Reshaping an antibody against a bacterial FeoA-like domain

The antibody Fv in this study covered a patch of loops, helices and strand on a bacterial ferrous iron transporter FeoA-like domain-containing protein. The patch mixed charged and polar side chains with a few hydrophobic ones. A model predicted every structure and binding outcome described here, and none was measured in an assay.

Target sequence: MSHVHARPLSDLQPGEEAIVAQVLATGRIRHRLLEMGFIRGARLKVEKLAPMGDPMELVIKGYHLSLRREEGQCILVEGGGQ

Starting antibody: VH: QVQLQQSGPELVRPGASVKMSCKASGYTSTFPEIHWVKQRPGQALEWIGMIIRLVDRATLNQKFRGKATLNVDKSSNTAYMQLSSLTSEDSAVYYCARKYRGFEYWGQGTTLTVSS VL: DIQMTQSPASLSASVGETVTITCRASENVNNQLTWYQQKQGKSPQLLVYNANNLAEGVPSRFSGSGSGTQFSLKINSLQPEDFGGYFCQHRRYYPPTFGGGTKLEVK

Co-folded model of the target and the binder:
């Protein structure tokens, strides 16, 4: 691999799909992100971005949720960009 | 309106280290991530890396591992980059930038001159 | 790393002319290609994101096109303020790499 494939979820644009690789946060932030479904291997799709990219609207495990941009920066994903 | 204010120019000798800063201000003074870019005349710009403020975690371009260290001070909303073991190859303008859809917000640049 | 090959390296043109700058990626980057303008002594400014979307405040005489590995920036009816540097950048993978730049000079 000549380049890093994992990047923050906040880098994704509407229509991109990805797989959760890692949650960087610790403590309460980590616990909340895991409860929201951001576990390793979870598939997601970015549906739209509000102004300034915050919040992000996405589908994960078949349900819709709204995610703050700074939370999205704490989630590394792979396989985006279709 | 977002502004990124970088520290002033640096003149240093080979082998030294230098630390430069990038302070965010404006309507929203919180920058979740800060990117760093190197610009030398006659060469393409190079992405050095980025630091995620919330978790204090850096991702570096492999070319800059061992050369650059990125840090953030959350209380002052200031990102720092340290360059070590300086050579003439490190003489450049260094920018910090914030990304949304592309790099929309850039600091004014810090000029580093490494001279014997 | 994905190499970005930009051409031409320099270009001379007159006010009112139309010019095109090209950028080629060594691998597919989908539409994740950005264009920047940089005037001498100044910080870069975003012109185009996602290959063909104009950034806020960019005049409509600028347009971007392409996908995959081949991209273009077109400037219709050049104005005096358009002379300066231009470069592309892909954003599909880390590291996001830049083209070598094009210096647009007044003839």
């Amino acid at each position: 691999m000549s380049h890093v494939h994992a990047r923050p979820l906040s880098d994704l644009q509407p229509g991109e799909e990805a797989i959760v690789a890692q949650v960087l946060a610790t403590g309460r932030i980590r616990h909340r992100l895991l409860e929201m479904g951001f576990i390793r291997g979870a598939r997601l799709k970015v549906e739209k971005l509000a102004p300034m990219g915050d919040p992000m609207e996405l589908v994960i495990k078949g349900y819709h949720l709204s995610l703050r941009r700074e939370e999205g920066q704490c989630i590394l994903v792979e396989g985006g960009g279709q | 309106q977002v502004q990124l204010q970088q520290s002033g120019p640096e003149l240093v000798r080979p082998g030294a280290s230098v630390k430069m800063s990038c302070k965010a201000s404006g309507y929203t003074s919180t920058f979740p991530e800060i990117h760093w870019v190197k610009q030398r005349p006659g060469q393409a710009l190079e992405w050095i890396g980025m630091i995620i403020r919330l978790v204090d975690r850096a991702t570096l371009n492999q070319k800059f591992r061992g050369k650059a260290t990125l840090n953030v001070d959350k209380s002052s909303n200031t990102a720092y980059m340290q360059l070590s073991s300086l050579t003439s190859e490190d003489s450049a303008v260094y920018y910090c930038a914030r990304k949304y859809r592309g790099f929309e917000y850039w600091g004014q640049g810090t000029t580093l001159t490494v001279s014997s | 790393d994905i190499q970005m090959t930009q051409s031409p390296a320099s270009l001379s043109a007159s006010v009112g002319e139309t010019v095109t700058i090209t950028c080629r990626a060594s691998e597919n980057v989908n539409n994740q290609l950005t264009w920047y303008q940089q005037k001498q002594g100044k910080s870069p400014q975003l012109l185009v994101y996602n290959a063909n979307n104009l950034a806020e405040g960019v005049p409509s005489r600028f347009s971007g096109s392409g996908s995959g590995t081949q991209f273009s920036l077109k400037i219709n009816s050049l104005q005096p303020e358009d002379f300066g540097g231009y470069f592309c950048q892909h954003r599909r993978y880390y590291p996001p790499t830049f083209g070598g730049g094009t210096k647009l000079e007044v003839k």

Residues are numbered sequentially along each chain, without an antibody numbering scheme. At the start, the heavy chain lay over target Pro8, Asp11 and the helix running from Arg69 to Cys74, while the light chain met the target's N-terminal loop and Glu16. Each variant was made from, and compared with, the best design so far, called the parent.

The first variant was heavy-chain L54M/V55T/K99A. Leu54 had packed against target Ile29, Glu70 and Cys74, and Val55 against target Leu24, Ala25 and Cys74. Lys99 had made a salt bridge to target Asp11 and a backbone hydrogen bond to target Arg69. The variant was a far poorer predicted binder. The model could not place it reliably, so no substitution could be singled out.

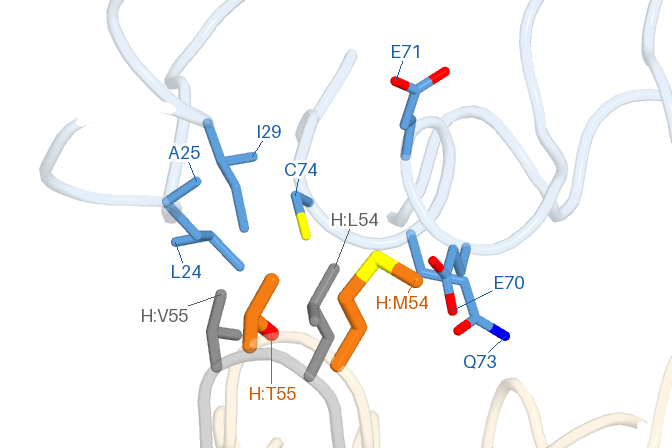
Heavy-chain L54M/V55T, laid onto the parent's pose near target Leu24, Ile29 and Cys74, with old side chains gray, new ones orange and target residues blue. In every panel, a dashed line is a polar contact in that particular model; the description keeps to bonds found in a majority of the models.

Next came heavy-chain E33T/K99F with light-chain A55F. Glu33 had hydrogen-bonded to target Gln73 but sat near the like-charged target Asp11, the partner of Lys99. Ala55 had no stable contact. This combination was predicted to improve binding and became the parent. Thr33 kept the hydrogen bond, Phe99 packed against Asp11, and Phe55 stayed off the target. Heavy-chain Tyr100 now leaned on target Arg69, while heavy-chain Arg98 no longer sat close to that positive charge. Less repulsion and new packing may together have outweighed the lost salt bridge.

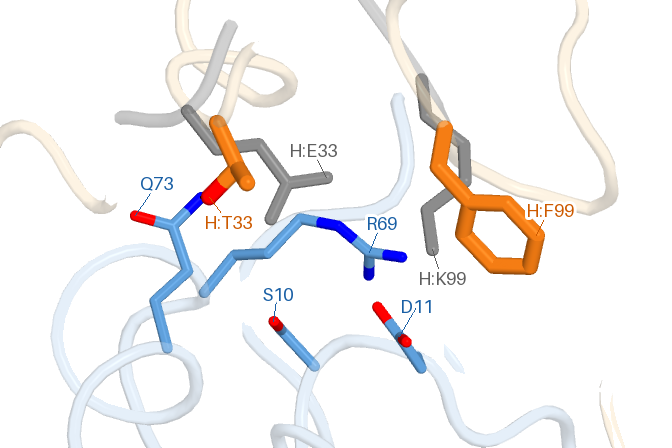
Heavy-chain E33T/K99F with target Asp11, Arg69 and Gln73.

Heavy-chain I52R with light-chain Y93N replaced residues resting on target Gln73 and His5, respectively. By the model, this variant was much less likely to bind. No dependable pose emerged, leaving the cause open, although a long, charged arginine may have fitted badly in place of a compact isoleucine.

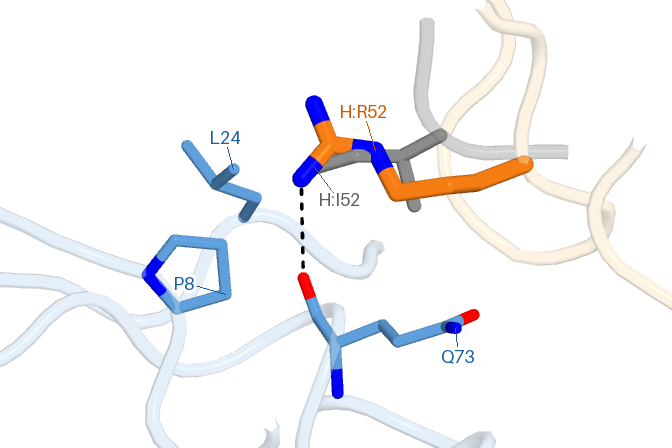
Heavy-chain I52R near target Pro8, Leu24 and Gln73.

Heavy-chain I52L/L54Y with light-chain Y93D changed the same two positions, plus Leu54, which lay against target Glu70 and Cys74. The substitutions were predicted to impair binding severely. Yet Leu52 and Asp93 kept the old contacts, Leu52 also reached target Pro8, and Tyr54 added target Ile29 and Gln73. Only heavy-chain Val55's packing on target Ala25 was lost, so the contacts did not account for so large a drop.

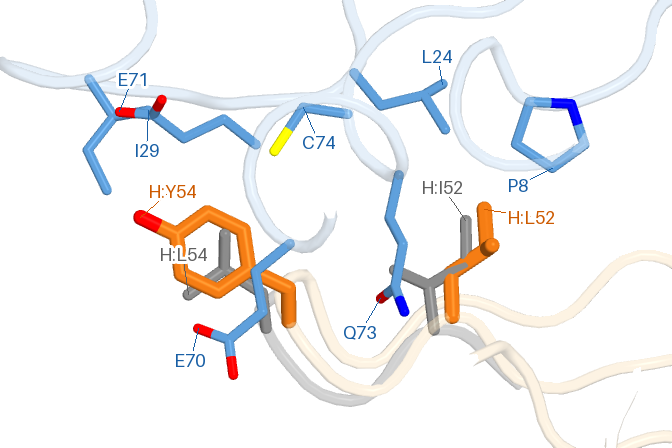
Heavy-chain I52L/L54Y with target Pro8, Ile29, Glu70, Gln73 and Cys74.

In heavy-chain R101L with light-chain R92E, two arginines were exchanged. Arg101 had only grazed target Gln13, and Arg92 had hydrogen-bonded to the backbone of target Gly80. The result was a far poorer predicted binder. Leu101 remained marginal. Glu92 formed a salt bridge with target Arg7 but lay near the like-charged target Glu16, which lost its bonds to light-chain Gln32 and Arg91. The new ion pair probably cost more than it gave.

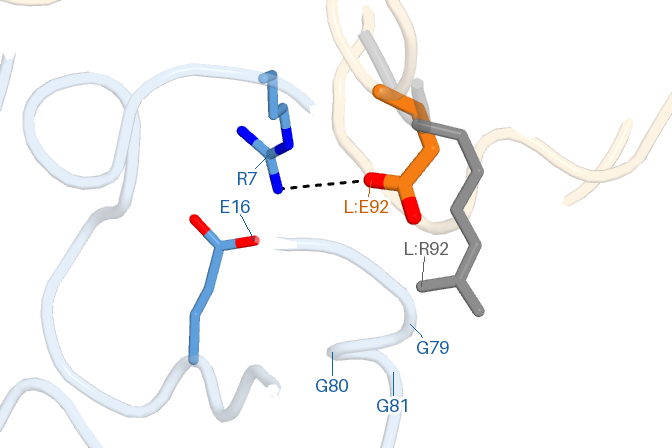
Light-chain R92E with target Arg7, Glu16 and Gly80.

Heavy-chain F99S was then combined with light-chain Q32N/R91A. Phe99 had covered target Asp11, and Gln32 had hydrogen-bonded to target Arg7 and Glu16. Arg91 had bonded to Arg7 and the Asp11 backbone and formed a salt bridge with Glu16. These changes were predicted to diminish binding. Ser99 and Asn32 hardly reached the target, and Ala91 retained only a backbone hydrogen bond to Arg7. All three side chains were probably too short for their old partners.

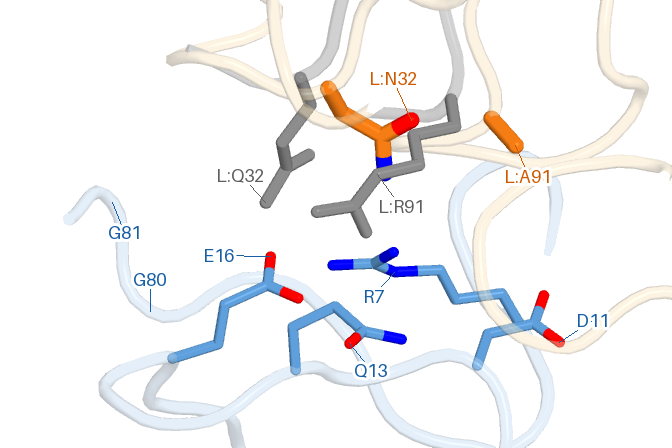
Light-chain Q32N/R91A with target Arg7, Asp11 and Glu16.

Light-chain N30W/R92Q/Y94N followed. Asn30 had brushed the target's C-terminal tail, where Arg92 bonded to Gly80. Tyr94 had packed on target Arg7 and Pro8 and hydrogen-bonded to target Asp11. The variant was less likely to bind, by the model. Trp30 lay against target Gly81 and Gln82, Gln92 lost the hydrogen bond, and Asn94 engaged target Val4, His5 and Ala6 instead. Contacts near the chain ends, which are often mobile, seemed a poor exchange.

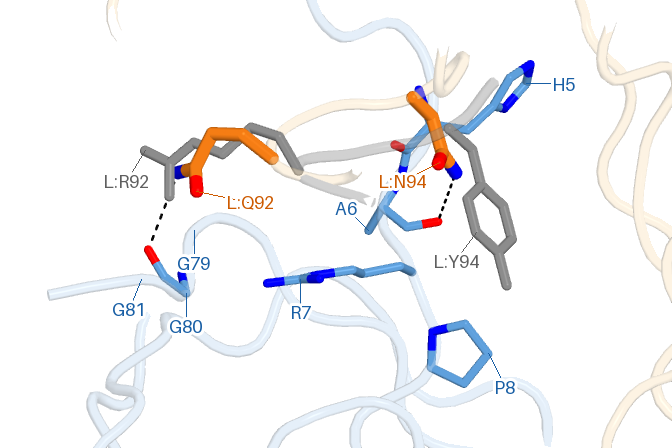
Light-chain R92Q/Y94N with target His5, Arg7, Pro8 and Gly80.

Light-chain Y93F/Y94L altered the tyrosine on target His5 and its neighbor on target Arg7, Pro8 and Asp11. The pair was predicted to impair binding. Phe93 still met His5, but Leu94 packed only on target Ala6 and Arg7. Like asparagine, leucine gave up Pro8 and Asp11, suggesting that tyrosine's ring and hydroxyl both mattered there.

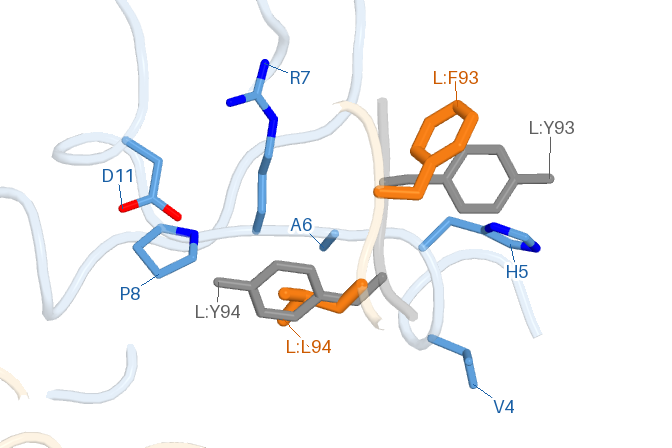
Light-chain Y93F/Y94L with target His5, Arg7, Pro8 and Asp11.

Heavy-chain R98E with light-chain N31K involved two peripheral residues. Arg98 had no lasting contact, and Asn31 only skimmed target Glu16 and Gln82. This variant was a better predicted binder and was carried forward as the parent. Neither new residue held on to the target, and heavy-chain Tyr100 lost its packing on target Arg69, so direct contacts did not explain the gain. Longer-range attraction, of Glu98 to Arg69 or Lys31 to Glu16, was one possibility.

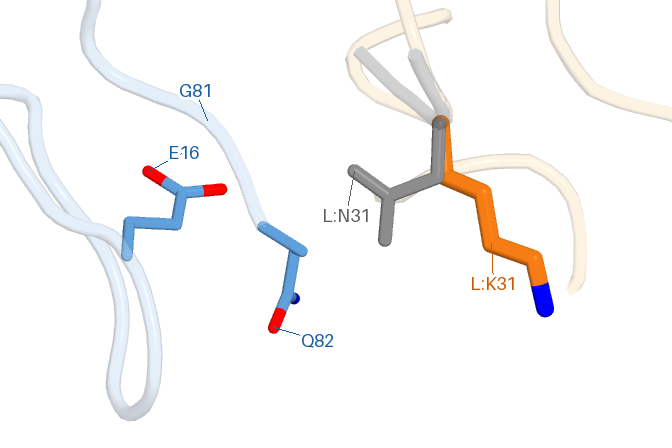
Light-chain N31K near target Glu16, Gly81 and Gln82.

Heavy-chain F31P was paired with light-chain Y93W. Phe31 had packed on target Glu70 and made a backbone hydrogen bond to target Gln73, while Tyr93 lay on target His5. The changes were predicted to diminish binding. Trp93 added target His3, and heavy-chain Pro32 and Tyr100 gained target Arg69. However, Pro31 scarcely met Gln73, and heavy-chain Arg57 lost a hydrogen bond to the backbone of target Leu24. These lost bonds may have outweighed the extra packing.

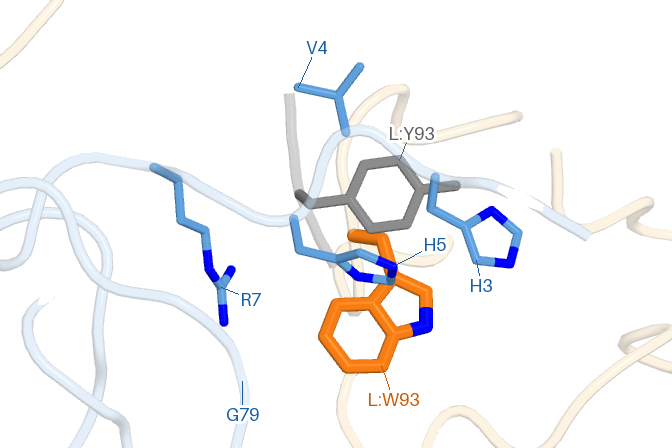
Light-chain Y93W with target His3 and His5.

Heavy-chain P32L with light-chain Y93R replaced a proline that by now only grazed target Gln73, along with the tyrosine on target His5. The pair was predicted to boost binding, and the variant became the parent. Leu32 packed on target Arg69, Glu70 and Gln73, and Arg93 kept His5. Heavy-chain Tyr100 regained Arg69, and light-chain Gln32 and Tyr94 added packing, although heavy-chain Thr33 lost its bond to Gln73 and heavy-chain Val55 left target Cys74. Leucine plausibly fitted against the hydrocarbon parts of the helix's long polar side chains, but its share was not isolated.

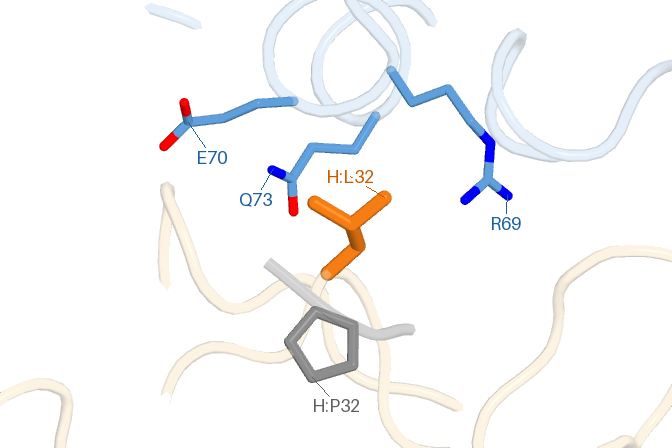
Heavy-chain P32L with target Arg69, Glu70 and Gln73, the old antibody laid onto the new pose.

In heavy-chain F31S with light-chain Q32N, the outgoing Phe31 no longer had a stable contact, whereas Gln32 bonded to target Arg7 and packed on target Glu16. The model found this variant much less likely to bind. Ser31 hydrogen-bonded to target Gln73 and Asn32 to Glu16, but Gln32's bond to Arg7 was gone, as was heavy-chain Leu32's packing on target Arg69. As before, asparagine seemed too short to serve both of glutamine's partners, though that hardly explained the size of the drop.

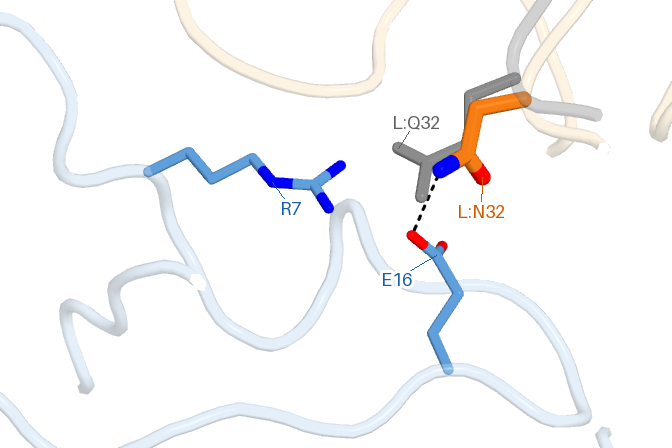
Light-chain Q32N with target Arg7 and Glu16.

Heavy-chain F31S was also tried with light-chain R91S, which replaced the arginine paired with target Glu16. This was a poorer predicted binder. Ser31 made a backbone hydrogen bond to target Gln73 and Ser91 kept one to target Arg7, but the salt bridge vanished and the antibody shifted. Together with the alanine variant, this suggested that Arg91 helped anchor the pose.

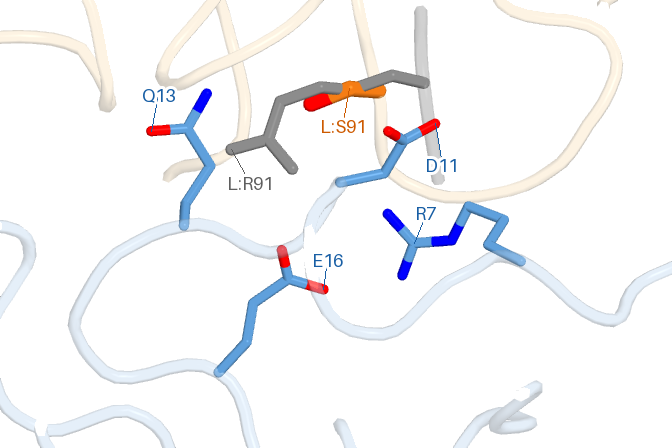
Light-chain R91S with target Arg7 and Glu16.

Heavy-chain Y100H with light-chain N30E changed the ring on target Arg69 and an asparagine at the fringe of the target's tail. Predicted binding was essentially unchanged, and the parent was kept. His100 packed on Arg69 and added a hydrogen bond, while Glu30 only brushed target Gln82. Either ring appeared adequate.

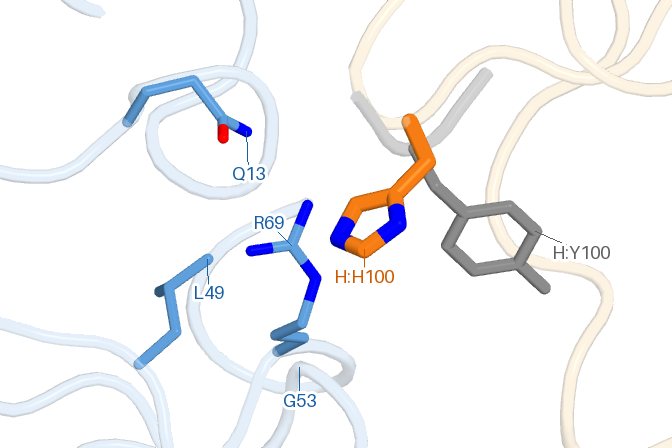
Heavy-chain Y100H with target Gly53 and Arg69.

Heavy-chain F99L with light-chain R93L put leucines in place of the residues covering target Asp11 and His5. They were predicted to diminish binding sharply. Leu99 made only glancing contacts and Leu93 no stable ones. The pose moved, and light-chain Arg91 and Arg92 lost their bonds to target Glu16 and Gly80. Leucine probably lacked the breadth or reach needed at one or both sites.

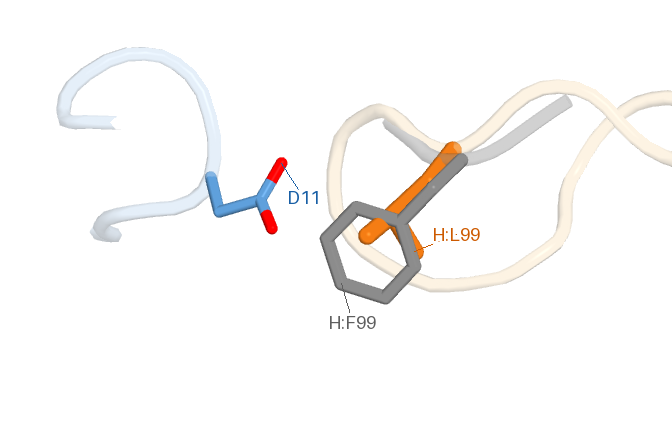
Heavy-chain F99L with target Asp11.

Heavy-chain L54Y/R101S replaced the leucine on target Glu70 and Cys74 and the arginine skimming target Gln13. The variant was a far poorer predicted binder. Tyr54 spread across target Ala25, Ile29, Gln73 and Cys74, and Ser101 reached target Ser10, Leu49 and Met56. In this shifted pose, heavy-chain Phe99 left target Asp11 and light-chain Gln32 released target Arg7. The added contacts may have come at the expense of better ones.

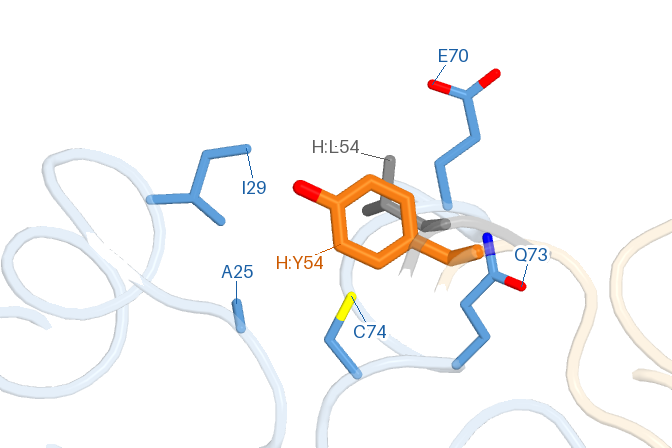
Heavy-chain L54Y with target Ala25, Ile29, Glu70, Gln73 and Cys74.

The best design overall carried heavy-chain P32L/E33T/R98E/K99F and light-chain N31K/A55F/Y93R. It was a far better predicted binder than the starting antibody, with a confidently modelled interface.

Final antibody: VH: QVQLQQSGPELVRPGASVKMSCKASGYTSTFLTIHWVKQRPGQALEWIGMIIRLVDRATLNQKFRGKATLNVDKSSNTAYMQLSSLTSEDSAVYYCAEFYRGFEYWGQGTTLTVSS VL: DIQMTQSPASLSASVGETVTITCRASENVNKQLTWYQQKQGKSPQLLVYNANNLFEGVPSRFSGSGSGTQFSLKINSLQPEDFGGYFCQHRRRYPPTFGGGTKLEVK

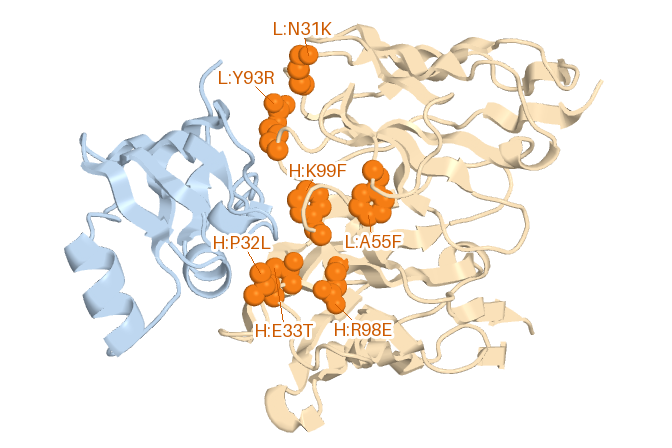
The final complex, with the target pale blue, the antibody pale orange and side chains that differ from the start as orange spheres.

Because substitutions always came in groups, the preferences at single positions remain inferences. On the heavy chain, the predictions favored hydrophobic packing along the target helix from Arg69 to Cys74, using Leu32, Ile52 and Leu54, with a ring at position 100 against Arg69. Over target Asp11 they favored Phe99, with a neutral residue at position 33.

On the light chain, the predictions favored Tyr94 spanning target Arg7, Pro8 and Asp11, Arg91 paired with target Glu16, and Gln32 reaching both Arg7 and Glu16. They also favored Arg92 bonded to the target's tail and Arg93 against target His5. They argued against shortening these side chains, enlarging heavy-chain position 54, placing an acid at light-chain position 92 beside Glu16, and gaining new contacts at the cost of the established ones.